Editing an antibody Fv against a SiaC family domain

The binder covered a largely helical surface of its target, a SiaC family regulatory phosphoprotein domain-containing protein from Cytophagales. The site comprised a helix rich in glutamate, the loop and strand that follow it, and part of a neighboring helix bearing arginines. Nothing here was measured: all structures and outcomes were computed.

Target sequence: MNDLSIKGYACSPTVYFNDQTGELTLDGEYYQEYDVAFFKPVYDWLDGYLRKKGRKITVNLKLSHLNSSARRRIDQILECLQDYHTSHKGKVMVKWFYFDTDTKEEGIELAETFNNLPIHVLPV

Starting Fv: VH: EVKLEESGGGLVQPGGSMKLSCVASRFDFFLFRLNWVRQSPEKGLEWVAQIKDKDLGYATHYAESVKGRFTISRDDSKSSVYLQMNNLRAEDTGIYYCTGVIKSNWGQGTLVTVSA VL: DIVMTQAAPSVPVTPGESVSISCRSSKSDSDKSSDLKLYWFLQRPGQSPQLLIYRASNRYSGVPDRFSGSGSGTAFTLRISRVEAEDVGVYYCMQLQQDPSTFGAGTKLELK

Here is the predicted structure of the unmutated complex.
């Protein structure tokens, strides 16, 4: 399959998922309402990518201003990645990048929520 | 893969002291804020104390019912959180759990019985 | 402190039926995405509590899809469709909107 590249806008992040390296990046603010047109390609790519066993995946999350809809979308991504990792189909590492107190708190909450997934909460 | 194991409970007389320990199997323990929560038939689940992470100065917070009697502490190098309980009362009887902020993981707890 | 009220101390149910468990908060969330900090737990007999629902409506990892959460403002509901024998236990709600975190008194789900 090919890389996924989506250019970000004011309320939706830039997405770059590299099929060859396993580097999956979401970068930017994410508070778009009614975001199915944005999110469906992202999730469908990931779902297809995870059908193959033995992948080593690094997820880079540089997100801010998540509304409840966006947070649910991130949860869906992390759920499938955690299942992939814990079922020993492959290996996943997540890096959450923070630049202030609010983004740090979001990262810590995600790490508690997905505690079977290696989530590193890192300064930018 | 996160596991929490509480220990140190037992029988103690009113006015006595006891120290509880909880060890976590999580190498990034230092990021997390830790809580003690207790459970009794009379009061159900009740938050007892919290200790913040290093970036928040390991700040501590206590339920009103235990202020001045209980002290929460942590040792990040041992992935451990502690609860020193002094001047124990019958109403402190219960099962004590350590857990994170959203309480996604619970150990088996340790029973504290305060009885004459 | 925010008081969490679960008005029903127990609910009898026949396996295969659907049931709803209610939780009411003494203080409304002022708002938005991060303010819906309501959590549901199940404690089966002889076990520690386990997280079922986080942030009012999200199923925690490994939780069957017959569990769902909903609600807003001060009123929240846990729904269990097609109840199974393993669902027996005490259900607690908890709020994280304001320190200290507080729990409801619990609702015991019992088989008829």
């Amino acid at each position: 399959m090919n890389d996924l590249s989506i250019k970000g806008y004011a309320c939706s992040p830039t997405v770059y998922f590299n099929d060859q390296t396993g580097e999956l990046t979401l970068d930017g603010e994410y508070y778009q309402e009614y975001d199915v047109a944005f999110f469906k390609p992202v999730y469908d790519w990931l779902d297809g990518y995870l059908r193959k066993k033995g992948r080593k995946i690094t997820v880079n999350l540089k997100l801010s201003h998540l509304n409840s809809s966006a947070r649910r979308r991130i949860d869906q991504i992390l759920e499938c990645l955690q299942d992939y990792h814990t079922s020993h189909k492959g290996k996943v590492m997540v890096k959450w990048f923070y630049f202030d107190t609010d983004t740090k708190e979001e990262g810590i909450e995600l790490a508690e929520t997905f505690n079977n997934l290696p989530i590193h909460v890192l300064p930018v | 893969e996160v596991k929490l194991e509480e220990s140190g409970g037992g029988l103690v007389q009113p006015g006595g002291s006891m120290k509880l320990s909880c060890v976590a199997s999580r190498f990034d323990f230092f990021l997390f804020r830790l809580n003690w929560v207790r459970q009794s038939p009379e009061k159900g689940l009740e938050w007892v104390a919290q200790i913040k992470d290093k970036d928040l100065g390991y700040a501590t917070h206590y339920a009103e019912s235990v202020k001045g009697r209980f002290t929460i502490s942590r040792d990040d190098s041992k992935s451990s959180v502690y609860l020193q309980m002094n001047n124990l009362r019958a109403e402190d009887t219960g099962i004590y759990y350590c857990t994170g902020v959203i309480k996604s993981n619970w150990g088996q707890g340790t029973l504290v019985t305060v009885s004459a | 402190d925010i008081v969490m009220t679960q008005a029903a101390p127990s609910v009898p149910v026949t396996p295969g039926e659907s049931v709803s468990i209610s939780c009411r908060s003494s203080k409304s969330d002022s708002d938005k995405s991060s303010d819906l900090k309501l959590y549901w737990f199940l404690q089966r007999p002889g076990q520690s509590p386990q997280l079922l629902i986080y942030r009012a409506s999200n199923r925690y990892s490994g939780v069957p899809d017959r569990f769902s959460g909903s609600g807003s403002g001060t009123a929240f509901t846990l729904r269990i469709s097609r109840v199974e024998a393993e669902d027996v236990g005490v259900y607690y709600c908890m709020q994280l909107q304001q320190d200290p975190s507080t729990f409801g008194a619990g609702t015991k789900l019992e088989l008829k």

Binder residues are labelled VH or VL and numbered sequentially along each chain, rather than by an antibody scheme; residues without a chain label belong to the target. Each variant was built on and compared with the current lead, initially the starting Fv.

1. VH R26Q and F32K, both in CDR-H1, were predicted to destabilize the complex. VH Arg26 had hydrogen-bonded to the backbone of Ala111 and Asn115, whereas glutamine made no lasting contact. VH Phe32 had rested against Ile108, Ala111 and Glu112, which lysine only grazed. A charged, flexible side chain probably covered this partly nonpolar patch poorly, though either edit could have caused the loss. Neither was kept.

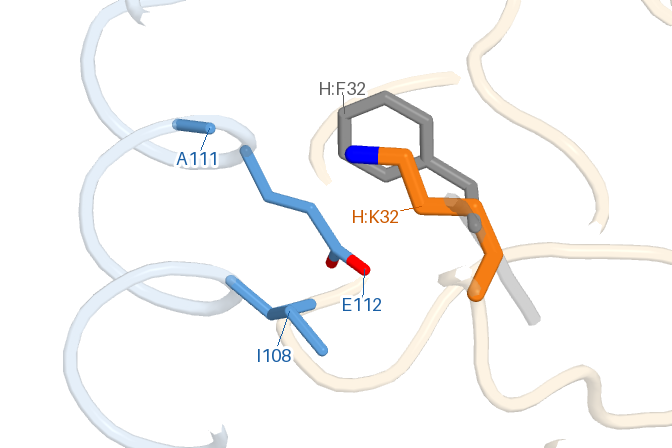
VH F32K beside Ile108, Ala111 and Glu112, with the old side chain gray, the new one orange and target residues blue. In every panel, a dashed line is a polar contact in that particular model; the discussion ignores those that don't recur across predictions.

2. VH V101N, in CDR-H3, left the modelled interface about as good as before. Both valine and asparagine hydrogen-bonded to Glu112 through their own backbone, which may explain why the side chain mattered little here. VL Tyr60 gained a bond to the Thr113 backbone without evident benefit, and the current lead stayed.

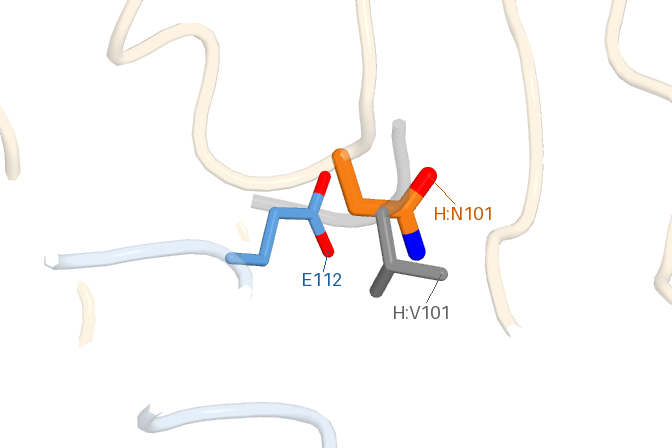
VH V101N next to Glu112.

3. Combining VH D28E and I102L with VL Y54F and R55K gave a large predicted loss. The Fv could no longer be placed reliably on the target, so the new contacts were unknown. Previously, VH Ile102 had packed against Glu112 and Thr113, VL Tyr54 had lain against Asp75 and Thr113, and VL Arg55 had formed a salt bridge with Glu109; VH Asp28 had only skimmed Ile119. Each edit was chemically conservative, and none could be blamed individually. All were discarded.

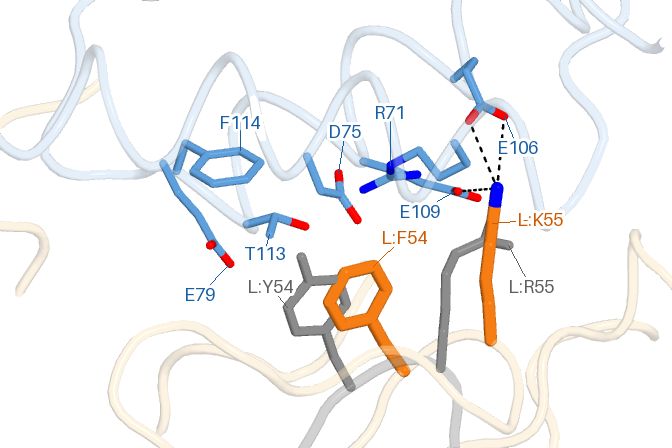
VL Y54F and R55K near Arg71, Asp75, Glu109 and Thr113.

4. VH R33Y, in CDR-H1, was computed to be favorable. Arginine had formed a salt bridge with Glu105. Tyrosine held the same glutamate by a hydrogen bond and also packed against it and Ile108, suggesting that a ring with a polar tip suited this mixed surface better than charge alone. Elsewhere, VH Asp53 gained a salt bridge with Lys104, while VH Asp55 and VH Arg26 gained hydrogen bonds to Tyr98 and Asn115, respectively. This variant became the current lead.

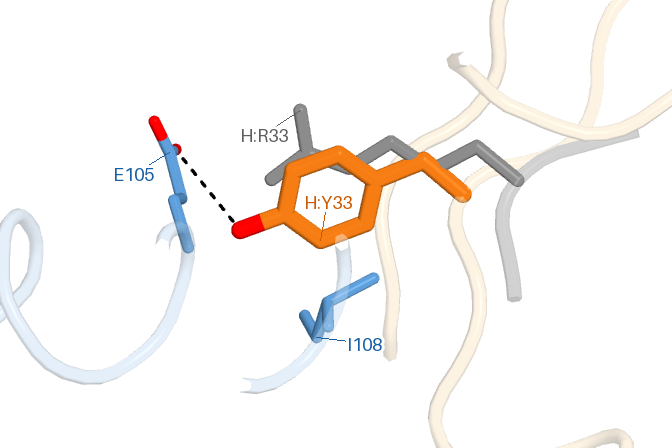
VH R33Y beside Glu105 and Ile108.

5. With VH Y33H and VL Y54P, the modelled interface deteriorated sharply. The smaller histidine kept the bond to Glu105 but no longer packed on Ile108. In the VL framework, proline gave up the tyrosine's hydrogen bond to Glu79 and its contact with Thr113, and may also have strained the backbone. Both chains thus lost packing at once, and the edits were dropped.

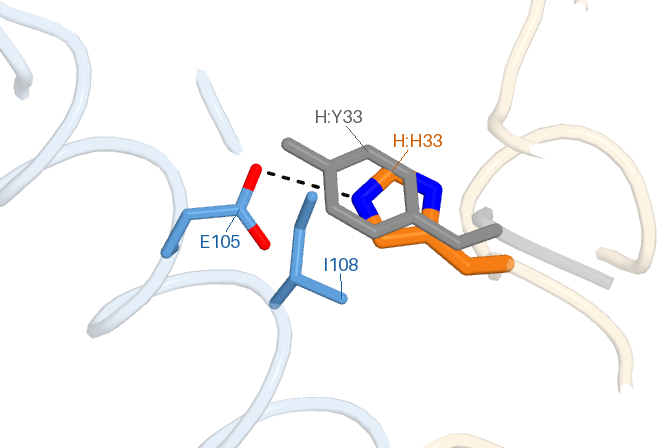
VH Y33H with Glu105 and Ile108.

6. VH F27M, F32W and G100K, together with VL R59S, were computed to be unfavorable. Tryptophan lost the phenylalanine's hold on Ile108, Ala111 and Glu112, perhaps because it was too bulky. VH Lys100 packed against Glu112, and CDR-H3 rearranged its bonds to that residue, but VH Arg26 and VH Asn105 lost hydrogen bonds to Asn115. VH position 27 had little contact to lose, and VL position 59 had none. The current lead was unchanged.

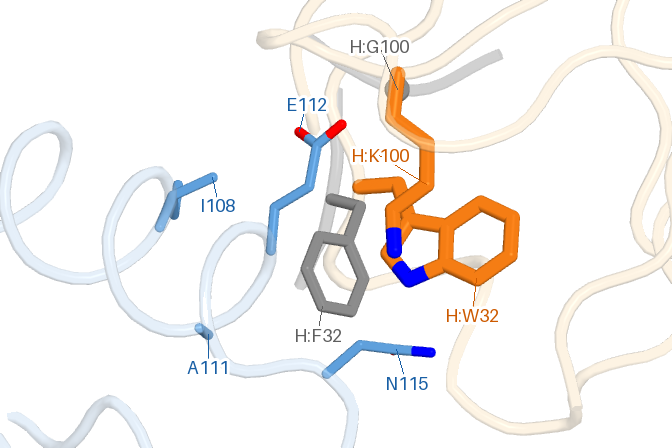
VH F32W and G100K around Ile108, Ala111, Glu112 and Asn115.

7. The pair VH L56D and VL Y54F was predicted to be roughly neutral. In CDR-H2, the new aspartate formed a salt bridge with Lys104, but VH Asp55 lost its own, so one partner essentially replaced another. VL Phe54, lacking a hydroxyl, lost the bond to Glu79 while staying against Thr113. VH Tyr33 also lost its bond to Glu105, and VH Val101 packed more extensively. Gains and losses apparently cancelled, and neither edit was carried forward.

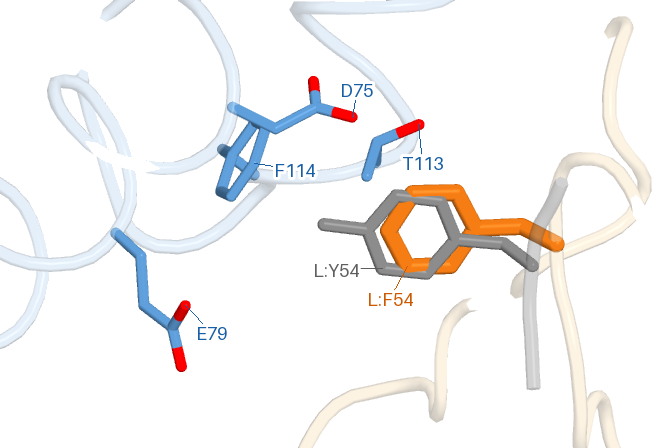
VL Y54F among Asp75, Glu79, Thr113 and Phe114.

8. A predicted loss followed VH L31F, F32L and S104F with VL R55K. VH position 31 let go of Val121, and VH Leu32 did not maintain the phenylalanine's packing on the helix. In CDR-H3, VH Phe104 lay against Glu112 and Asn115 but could not make serine's bond to the Glu112 backbone. Hydrogen bonds to Glu105 and Asn115 disappeared too. VL Lys55 formed salt bridges with both Glu106 and Glu109, although it remained near the positive Arg71. The added charge pairing was evidently insufficient, and the variant was set aside.

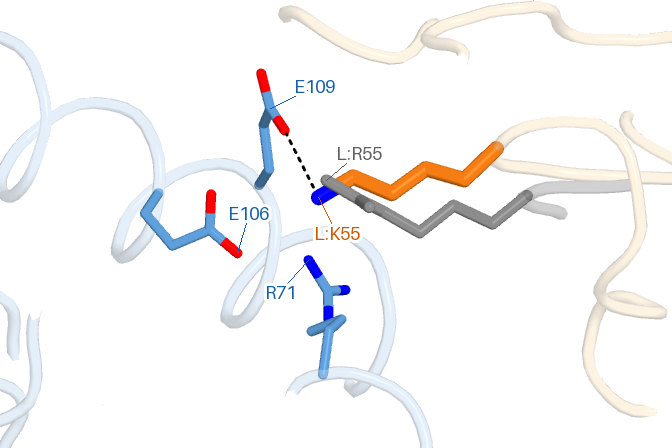
VL R55K with Arg71, Glu106 and Glu109.

9. VH L31P and VL N58F were predicted to stabilize the complex. In CDR-L2, asparagine had hardly reached Asp75, whereas phenylalanine packed against both Arg72 and Asp75. An aromatic face can lie well along an arginine side chain, making this the likelier source of the gain, particularly as VH Pro31 lost the contact with Val121. VH Val101 also picked up Ile108, however, and neither edit was tested alone. Both entered the current lead.

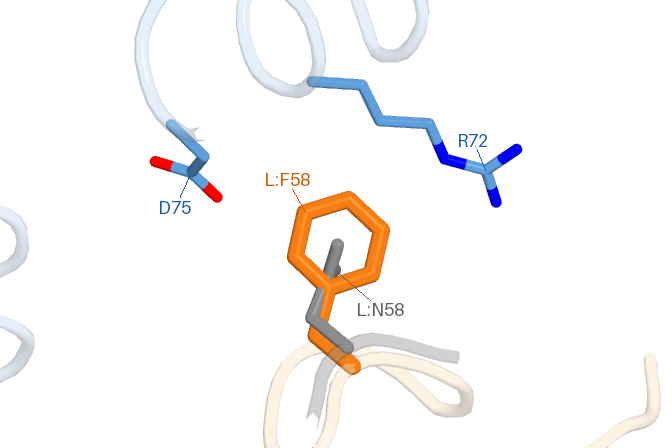
VL N58F beside Arg72 and Asp75.

10. VH P31Q and L56S produced a predicted gain. Where proline had made no lasting contact, glutamine hydrogen-bonded to the backbone of Ile119 and Val121 and packed against Val121. Its amide can both donate and accept hydrogen bonds, a plausible match for an exposed strand edge. VH Ser56 bonded to Lys104, which leucine had not engaged, while VH Asp55 lost its bonds to Lys104 and Tyr98. The two edits were carried forward together, their separate contributions unresolved.

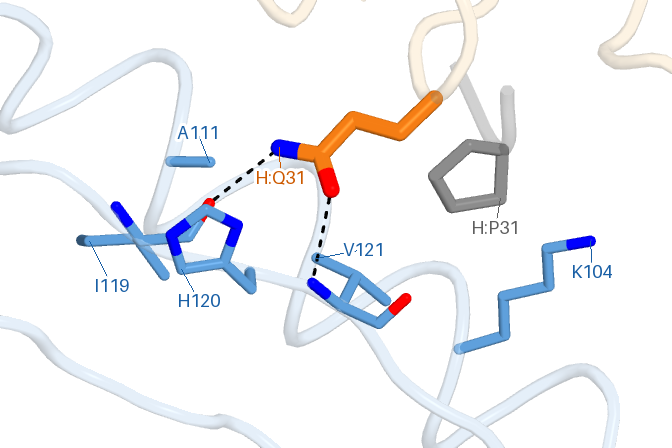
VH P31Q with Ile119, His120 and Val121, and with Lys104 and Ala111 also drawn.

11. With VH D28I and L34M plus VL D35N and R55H, the modelled interface improved. VH Ile28 packed on Pro118 and His120, a pair of rings that presumably suited a hydrophobic neighbor better than aspartate, and VH Phe27 gained contact with Pro118. VL His55 still lay against Arg71 but gave up arginine's salt bridges with Glu106 and Glu109. Being mostly uncharged, it may have relieved repulsion from Arg71. VH Met34 and VL Asn35 made no persistent target contact, so the contacts did not reveal any role for them. All four edits passed into the current lead.

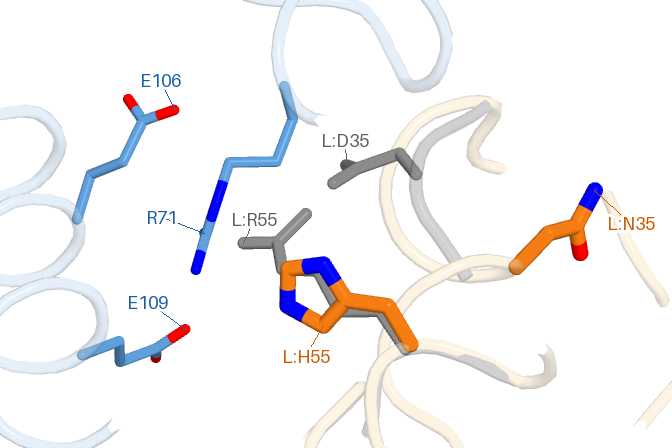
VL R55H and D35N, shown with Arg71, Glu106 and Glu109.

12. VH Y33I and V101L were predicted to destabilize the complex. Isoleucine preserved the packing on Glu105 and Ile108 but had no polar group to bond with the glutamate. VH Leu101 kept the backbone bond to Glu112 while losing valine's contact with Glu109. New contacts from VH Asp53 and VH Asp55 apparently did not compensate, and neither edit was retained.

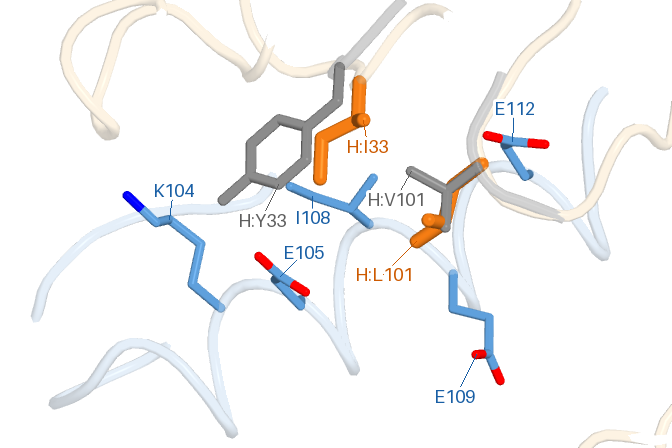
VH Y33I and V101L along Lys104, Glu105, Ile108, Glu109 and Glu112.

13. VH F27V made no appreciable difference to the predicted stability. Phenylalanine had packed along Asn116, Leu117 and Pro118, and the shorter valine lost all of this; VL Phe58 also parted from Arg71. The contacts did not explain why this cost so little. The current lead kept its phenylalanine.

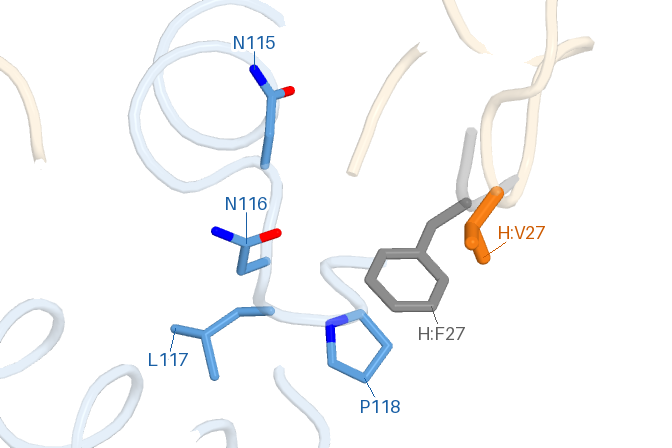
VH F27V beside the loop from Asn115 to Pro118.

14. VH F27I, F32W and D55Y, combined with VL Y39K, were computed to be strongly unfavorable. VH Ile27 lost the loop contacts, and VH Trp32 retained Glu112 but lost Ala111. VH position 55 remained marginal, while VL Lys39 lost tyrosine's faint contact with Glu109. Hydrogen bonds to Glu105, Asn115 and Asn116 also disappeared. Since valine had been tolerated at VH position 27, tryptophan was a more plausible culprit than isoleucine, though the other edits could have contributed. The variant was discarded.

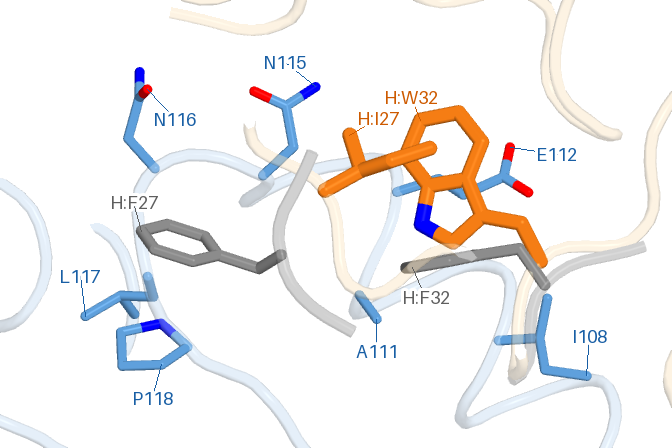
VH F32W and F27I near Ile108, Ala111, Glu112 and the loop from Asn115 to Pro118.

The best design overall was variant 11, a large predicted gain over the starting Fv, with a confidently modelled interface. It carried VH D28I, L31Q, R33Y, L34M and L56S, and VL D35N, R55H and N58F.

Final Fv: VH: EVKLEESGGGLVQPGGSMKLSCVASRFIFFQFYMNWVRQSPEKGLEWVAQIKDKDSGYATHYAESVKGRFTISRDDSKSSVYLQMNNLRAEDTGIYYCTGVIKSNWGQGTLVTVSA VL: DIVMTQAAPSVPVTPGESVSISCRSSKSDSDKSSNLKLYWFLQRPGQSPQLLIYHASFRYSGVPDRFSGSGSGTAFTLRISRVEAEDVGVYYCMQLQQDPSTFGAGTKLELK

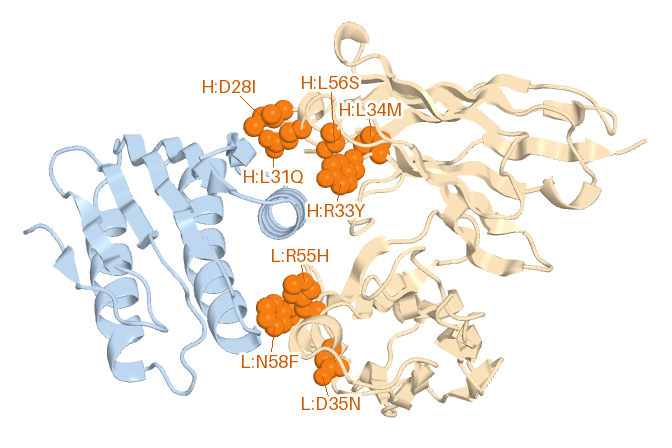
The whole final complex, with the target pale blue, the binder pale orange and side chains that differ from the start as orange spheres.

Along the glutamate-rich helix, the predictions favored a side chain at VH position 33 that could both bond to Glu105 and cover Ile108; tyrosine was the only edit that gave a gain by itself. They also favored phenylalanine at VH position 32, over Ala111 and Glu112. Every variant with lysine, leucine or tryptophan there fared worse, although always alongside other edits. CDR-H3 anchored the center, through the backbone of VH Val101 and VH Ile102 at Glu112 and the small polar VH Ser104 and VH Asn105 at Asn115.

Around this core, the favored designs offered the target's loop and strand a hydrophobic side chain at VH position 28 and an amide at VH position 31. They met Lys104 with VH Asp53 and VH Ser56, and the arginine-bearing helix with phenylalanine at VL position 58 and histidine at VL position 55. These preferences came from grouped edits and were correspondingly less certain. The predictions argued for keeping a ring against Thr113 at VL position 54, and against resizing VH Phe32, stripping VH Tyr33 of its reach or polarity, or giving up packing for extra salt bridges.